Q: The target is a PilZ domain-containing protein: MMTTQGSQDRYAIAAQEDRSAPRTKITIPAQLRPSGSKGYQTVVKDLSLSGFSAMAINRLHPGTLCWLTLPGLQSMQAQVVWWENGLVGCAFNELLSPIIHDNVLARWRGDGTYPGA

The starting design is a 68-residue minibinder: SRVYRRLRRRVRRLERGHSPEIARLIAIFFGSALRQLARARSPREARELARHIAALIRRLAASPDENP

Computed backbone of the complex, before any changes:
Amino acid sequence: MMTTQGSQDRYAIAAQEDRSAPRTKITIPAQLRPSGSKGYQTVVKDLSLSGFSAMAINRLHPGTLCWLTLPGLQSMQAQVVWWENGLVGCAFNELLSPIIHDNVLARWRGDGTYPGA
Amino acid sequence: SRVYRRLRRRVRRLERGHSPEIARLIAIFFGSALRQLARARSPREARELARHIAALIRRLAASPDENP
Repeated sequence: MMTTQGSQDRYAIAAQEDRSAPRTKITIPAQLRPSGSKGYQTVVKDLSLSGFSAMAINRLHPGTLCWLTLPGLQSMQAQVVWWENGLVGCAFNELLSPIIHDNVLARWRGDGTYPGA
Repeated sequence: SRVYRRLRRRVRRLERGHSPEIARLIAIFFGSALRQLARARSPREARELARHIAALIRRLAASPDENP
């Protein structure tokens, strides 16, 4: 029986914090190198096992190969799927490791107010 | 140009809203983008670059204190 008010209060606070922090934006420092171009520093905004989105001020056409380097990791090959208003969406050639994915998200969740240290 | 300076001011404001580590990356990324804008060869290219820069600024500025 959940009879302790302190336990209920902590659960309610945790649940409220989940809902009150709908900012699931990812702000991950990275390097992006489109094939045939020099790489540049950018920010990854979304990261899944199958792909990512990142800032890319110059248009990239679907099918373009590119390389993403996340902090502390080797470069990963991807292919451009879409580009819109300075944001590029790419699919990884090989799925990102779930362990790596979870560690990166835990480290960089938020817009940099939670730097993942 | 006036567009360049306005966007640069917005980028500097954006930097102040982030940790020093992320602010540095914002400065590097948008510094490069603003340099491209300054070198634009045509009014059309300049407008496109400015639009993309502004859109990215807005995406990064959507923080807890700016959400509806």

Where do they meet?

A: The binder's second and third helices lie across the target's strands and loops, covering target Met55 and Ile57 and reaching target Trp83 and Trp108. All structures and effects on binding here are computed predictions, not measurements.

Q: Is binding worse or better with leucine in place of the binder's Ala33 and glutamine in place of its His52?

A: The prediction is far worse. Ala33 rests against target Ile57, and His52 against target Trp83 and Asn85. The candidate has no reliable placement, and either mutation could be responsible.

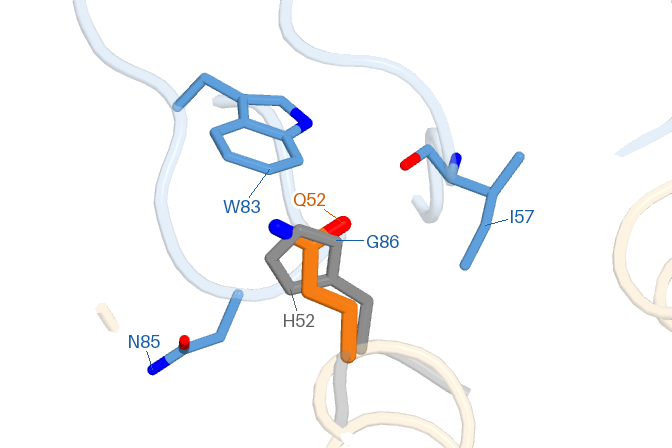
Glutamine in place of His52, overlaid on the earlier pose near target Trp83 and Asn85, with the old side chain gray, the new orange and the target blue. Only one of the repeated predictions is pictured each time, with dashes for its possible hydrogen bonds; the text goes by what most predictions agree on, which may be fewer bonds.

Q: Does a candidate with proline in place of Ile28 and tyrosine in place of Phe29 retain less affinity than the incumbent, the best design so far?

A: Yes, far less is expected. Ile28 touches target Gln41, and Phe29 covers target Thr42, Met55 and Ala56. No clear binding mode remains; proline may disrupt the helix, though tyrosine could contribute.

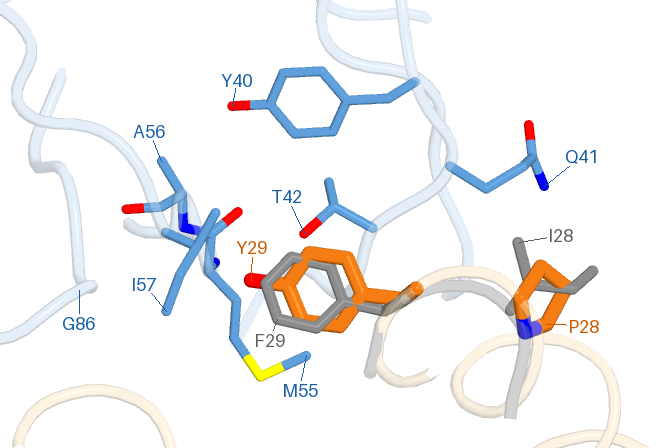
Proline in place of Ile28 and tyrosine in place of Phe29, overlaid near target Gln41 and Met55.

Q: Before I order aspartate in place of Pro64, does it hurt binding?

A: Yes, predicted binding suffers. This loop proline only grazes target Asp111, and aspartate finds no lasting partner, although binder Ser19 gains a hydrogen bond to Asp111. Charge repulsion or a looser loop may be the cost.

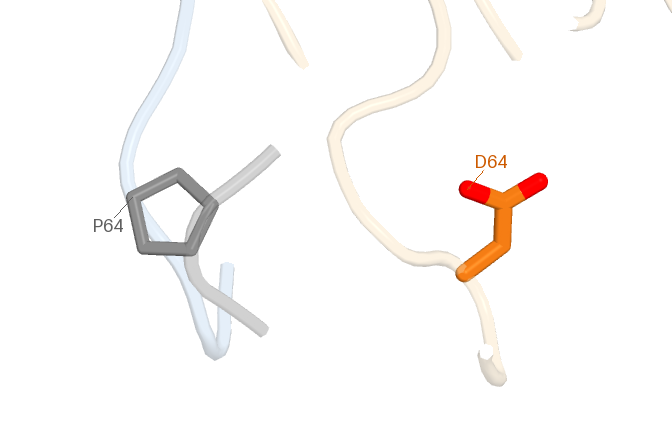
Aspartate in place of Pro64, with no target residue near enough to draw.

Q: Is leucine in place of Ile22 worse or better?

A: Neither, by prediction. Leucine keeps this second-helix position against target Thr27 and Trp108 and also reaches Pro29, so either hydrophobic shape seems acceptable. The incumbent stays.

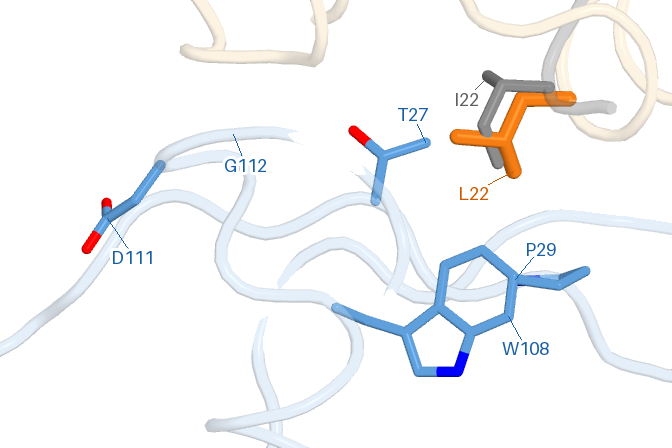
Leucine in place of Ile22, beside target Thr27, Pro29 and Trp108.

Q: Is affinity lower with serine in place of Ile22 and aspartate in place of Ala62?

A: Yes, modelled affinity falls. Serine trades isoleucine's packing for a hydrogen bond to target Asp111, and position 62 loses its faint touch on target Lys25. The binder shifts, parting its Glu21 from target Trp108 and its Leu25 from target Gln41. Lost hydrophobic contact is a plausible cause, but the mutations cannot be separated.

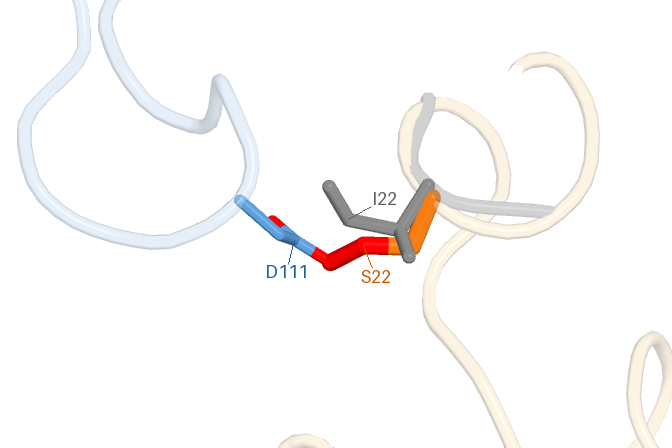
Serine in place of Ile22, beside target Asp111.

Q: Would tryptophan in place of Phe29 with glutamate in place of Ala62 do harm?

A: Yes, a large loss is predicted, with no dependable fit. Tryptophan may be too bulky for phenylalanine's seat on target Met55, though the mutation near target Lys25 could also matter.

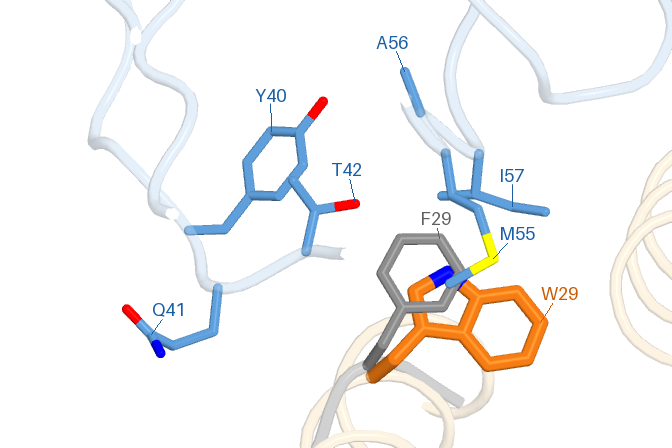
Tryptophan in place of Phe29, overlaid near target Thr42, Met55 and Ala56.

Q: Is binding worse or better with arginine in place of Leu49 and glutamine in place of Ser63?

A: Much worse, as computed. Both originals only brush the target, whereas arginine hydrogen-bonds to target Asn58 and glutamine leans on target Lys25. The binder moves, its Phe29 reaching target Tyr40 and its Glu21 leaving target Trp108. These contacts do not readily explain so large a drop.

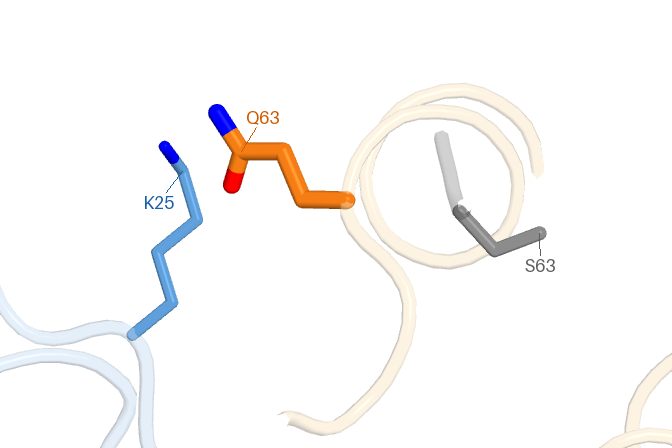
Glutamine in place of Ser63, beside target Lys25.

Q: Does the candidate with arginine in place of Gly31 and asparagine in place of His52 hold less affinity?

A: Yes, less is predicted. Position 31 makes no stable contact either way. In a shifted pose, asparagine keeps target Trp83, loses Asn85, and meets Ile57, hydrogen-bonding to its backbone. Histidine's ring may fit better, but arginine's part is unknown.

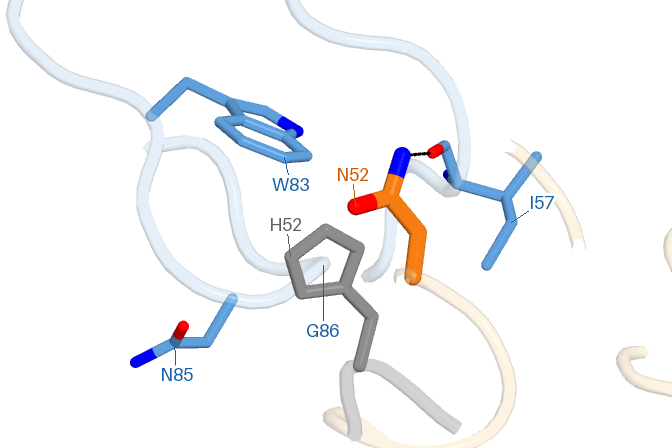
Asparagine in place of His52, among target Ile57, Trp83 and Asn85.

Q: Would alanine in place of Leu56 hurt?

A: Yes, severely, in the prediction. Leucine reaches from the third helix to target Met55 and Gly86, and with alanine the binder finds no convincing position. A methyl group is probably too small to fill that hydrophobic space.

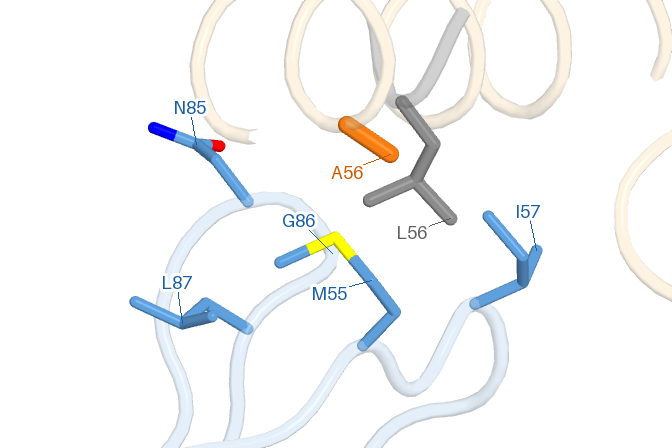
Alanine in place of Leu56, near target Met55 and Gly86.

Q: Are isoleucine in place of Glu21 and lysine in place of Leu60 worse or better?

A: Far worse, as modelled, leaving the complex uncertain. In the incumbent, Glu21 lies against target Trp108, and Leu60 against target Lys45 and Met55. A positive charge there could be unwelcome, though neither mutation is isolated.

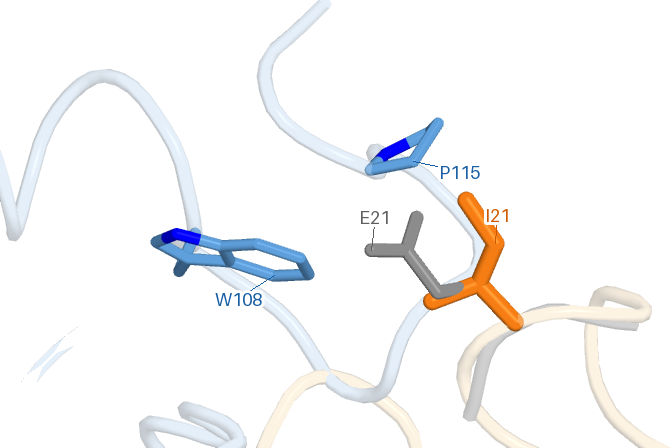
Isoleucine in place of Glu21, overlaid near target Trp108 and Pro115.

Q: Does valine in place of Gln36 leave less affinity?

A: Yes, far less is computed, with no trustworthy pose. Glutamine hydrogen-bonds to target Asn58. Valine's side chain cannot, and it suits helices less well; either could explain the loss.

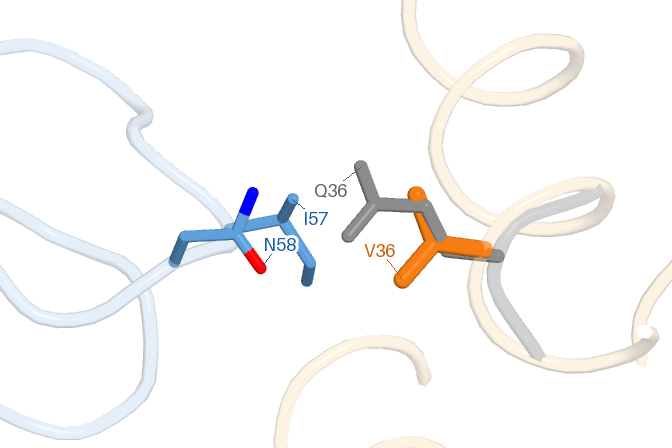
Valine in place of Gln36, overlaid near target Ile57 and Asn58.

Q: Before I order glutamine in place of Asp65 and tyrosine in place of Glu66, do they hurt?

A: No, they are predicted to help greatly, and this candidate becomes the incumbent. Neither acidic loop residue holds the target steadily. Gln65 nestles against target Ile26 and Thr27, hydrogen-bonding to Thr27 and to the backbones of Thr27 and Trp108, while binder Pro64 gains target Lys25. Tyr66 stays unengaged, but removing negative charge near target Asp111 might also help, so the credit belongs to the pair.

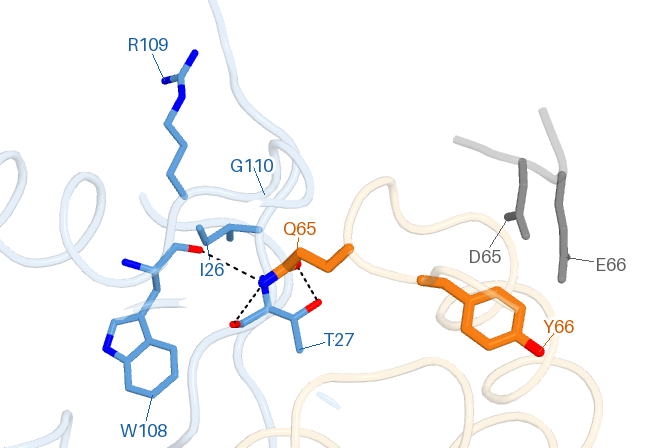
Glutamine in place of Asp65 and tyrosine in place of Glu66, with target Ile26, Thr27 and Trp108.

Q: On that background, is valine in place of Leu25 worse or better?

A: Better, by prediction, and it is carried forward. This second-helix position moves from target Pro29 and Gln41 to Gln41, Thr42 and Val43, suggesting that the shorter branch fits the strand more snugly. Binder Ser19 gains a hydrogen bond to target Asp111, and binder Arg59 meets target Lys45. Meanwhile Pro64 leaves target Lys25, and Gln65 gives up its bonds to target Thr27.

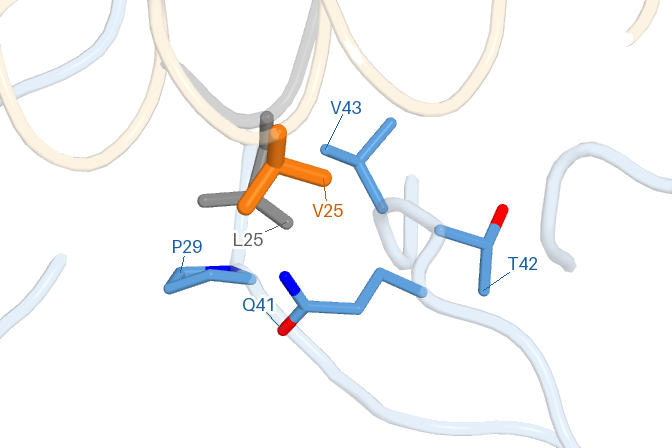
Valine in place of Leu25, beside target Pro29, Gln41, Thr42 and Val43.

Q: Does tyrosine in place of Gln65 retain less affinity than this incumbent?

A: Yes, less is expected. Gln65 now lies along target Arg109, Gly110 and Asp111, hydrogen-bonding to the Arg109 backbone. Tyrosine touches target Ile26 and Gly110 without that bond, and its ring may be awkwardly large here.

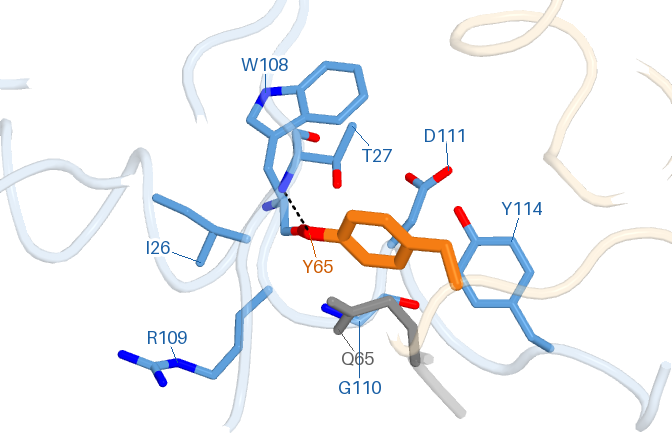
Tyrosine in place of Gln65, near target Ile26, Arg109 and Gly110.

Q: Would threonine in place of Gln65 damage binding?

A: No, it is essentially neutral in the prediction. Threonine keeps only target Gly110, so the backbone bond appears dispensable, and bulk may better explain tyrosine's result. Glutamine stays.

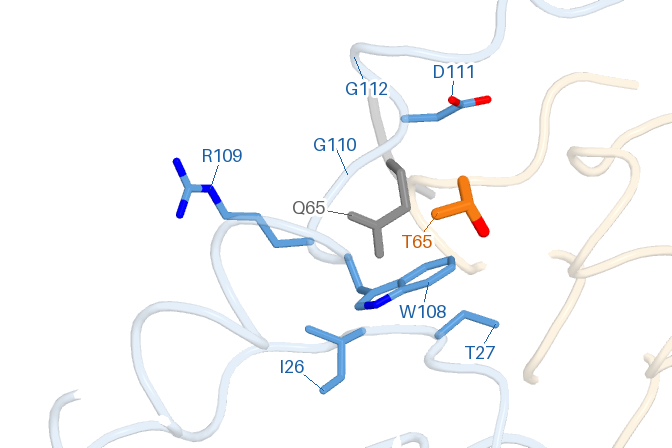
Threonine in place of Gln65, near target Arg109, Gly110 and Asp111.

Q: Is binding worse or better with aspartate in place of Phe29 and histidine in place of Leu56?

A: Far worse, as computed, with no credible arrangement of the complex. Phe29 spans target Thr42, Met55, Ala56 and Ile57, while Leu56 meets target Met55 and Gly86. Polar side chains probably suit this hydrophobic patch poorly, though each mutation's share is unknown.

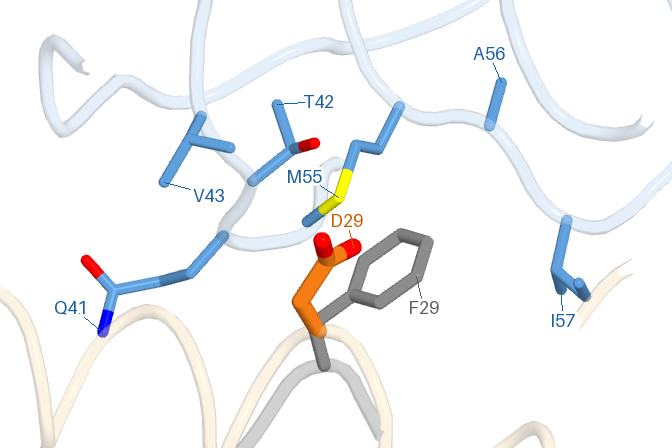
Aspartate in place of Phe29, overlaid near target Thr42, Met55, Ala56 and Ile57.

Q: Is less affinity retained with tyrosine in place of His18 and arginine in place of Tyr66?

A: No, modelled affinity is about the same. Loop position 18 exchanges target Gly112 for Thr27, and arginine skims target Asp111 where Tyr66 has no regular partner. Neither mutation is kept.

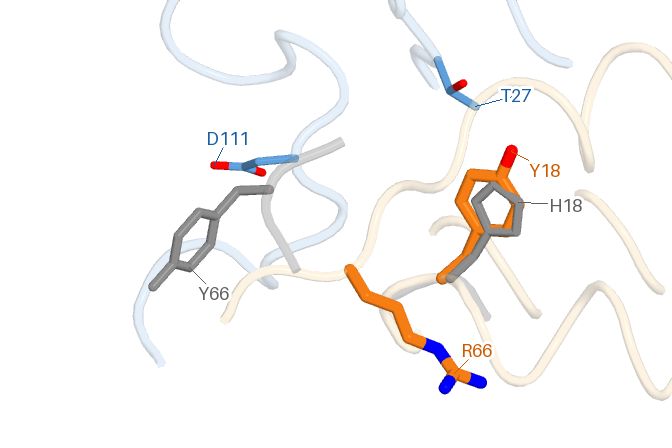
Tyrosine in place of His18 and arginine in place of Tyr66, with target Thr27 and Asp111.

Q: Before I order tyrosine in place of Arg59, does it hurt binding?

A: No, it is predicted to make little difference. Both side chains extend from the third helix to target Lys45 and Leu87, so packing may matter more than charge here. Binder Ser63 gains a backbone hydrogen bond to target Lys45, while binder Ser19 loses its bond to target Asp111. Arginine stays.

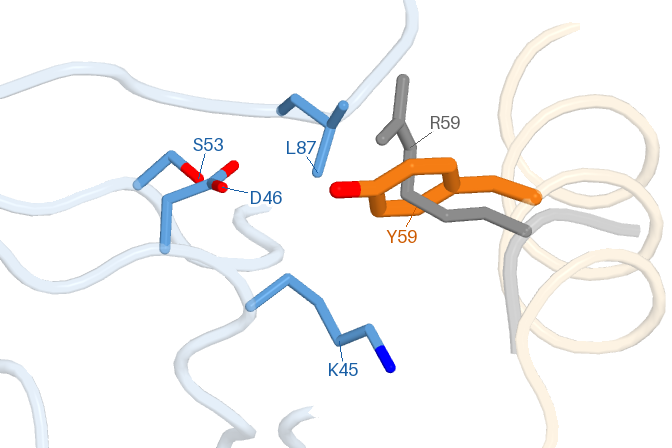
Tyrosine in place of Arg59, beside target Lys45 and Leu87.

Q: Which design ranks best overall?

A: The one with valine in place of Leu25, glutamine in place of Asp65 and tyrosine in place of Glu66. Its interface is confidently modelled, and it is predicted to bind far better than the start. Its sequence is: SRVYRRLRRRVRRLERGHSPEIARVIAIFFGSALRQLARARSPREARELARHIAALIRRLAASPQYNP

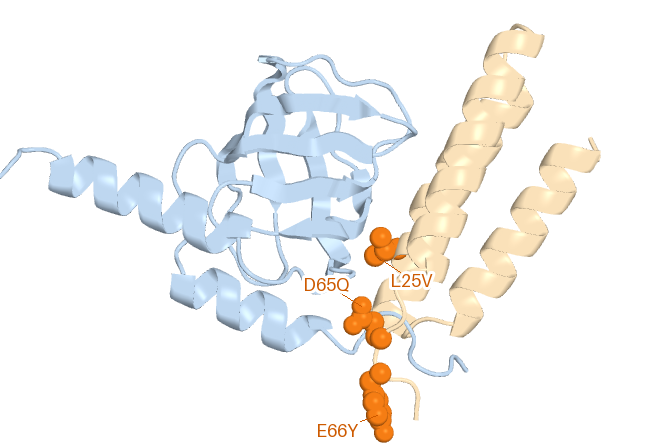
The whole final complex, with the target pale blue, the binder pale orange and the side chains that differ from the start as orange spheres.

Q: What does this target want from a binder?

A: The predictions favor a hydrophobic center over target Met55 and Ile57, supplied by binder Phe29, Phe30, Ala33, Leu56 and Leu60. Around it, they favor isoleucine or leucine at binder position 22 against target Trp108, valine at 25 along the strand, and glutamine at 36 to bond with target Asn58. Single mutations support Val25, Gln36 and Leu56, whereas the case for Phe29, Ala33, His52 and Leu60 rests on paired changes, and Phe30 is untested.

In the binder's tail, they favor proline over aspartate at 64, a neutral polar residue such as glutamine or threonine at 65, and replacing the acidic pair at 65 and 66. They count against shrinking Leu56 to alanine, valine at 36, tyrosine at 65 and, less certainly, proline in the second helix or charge in the hydrophobic center.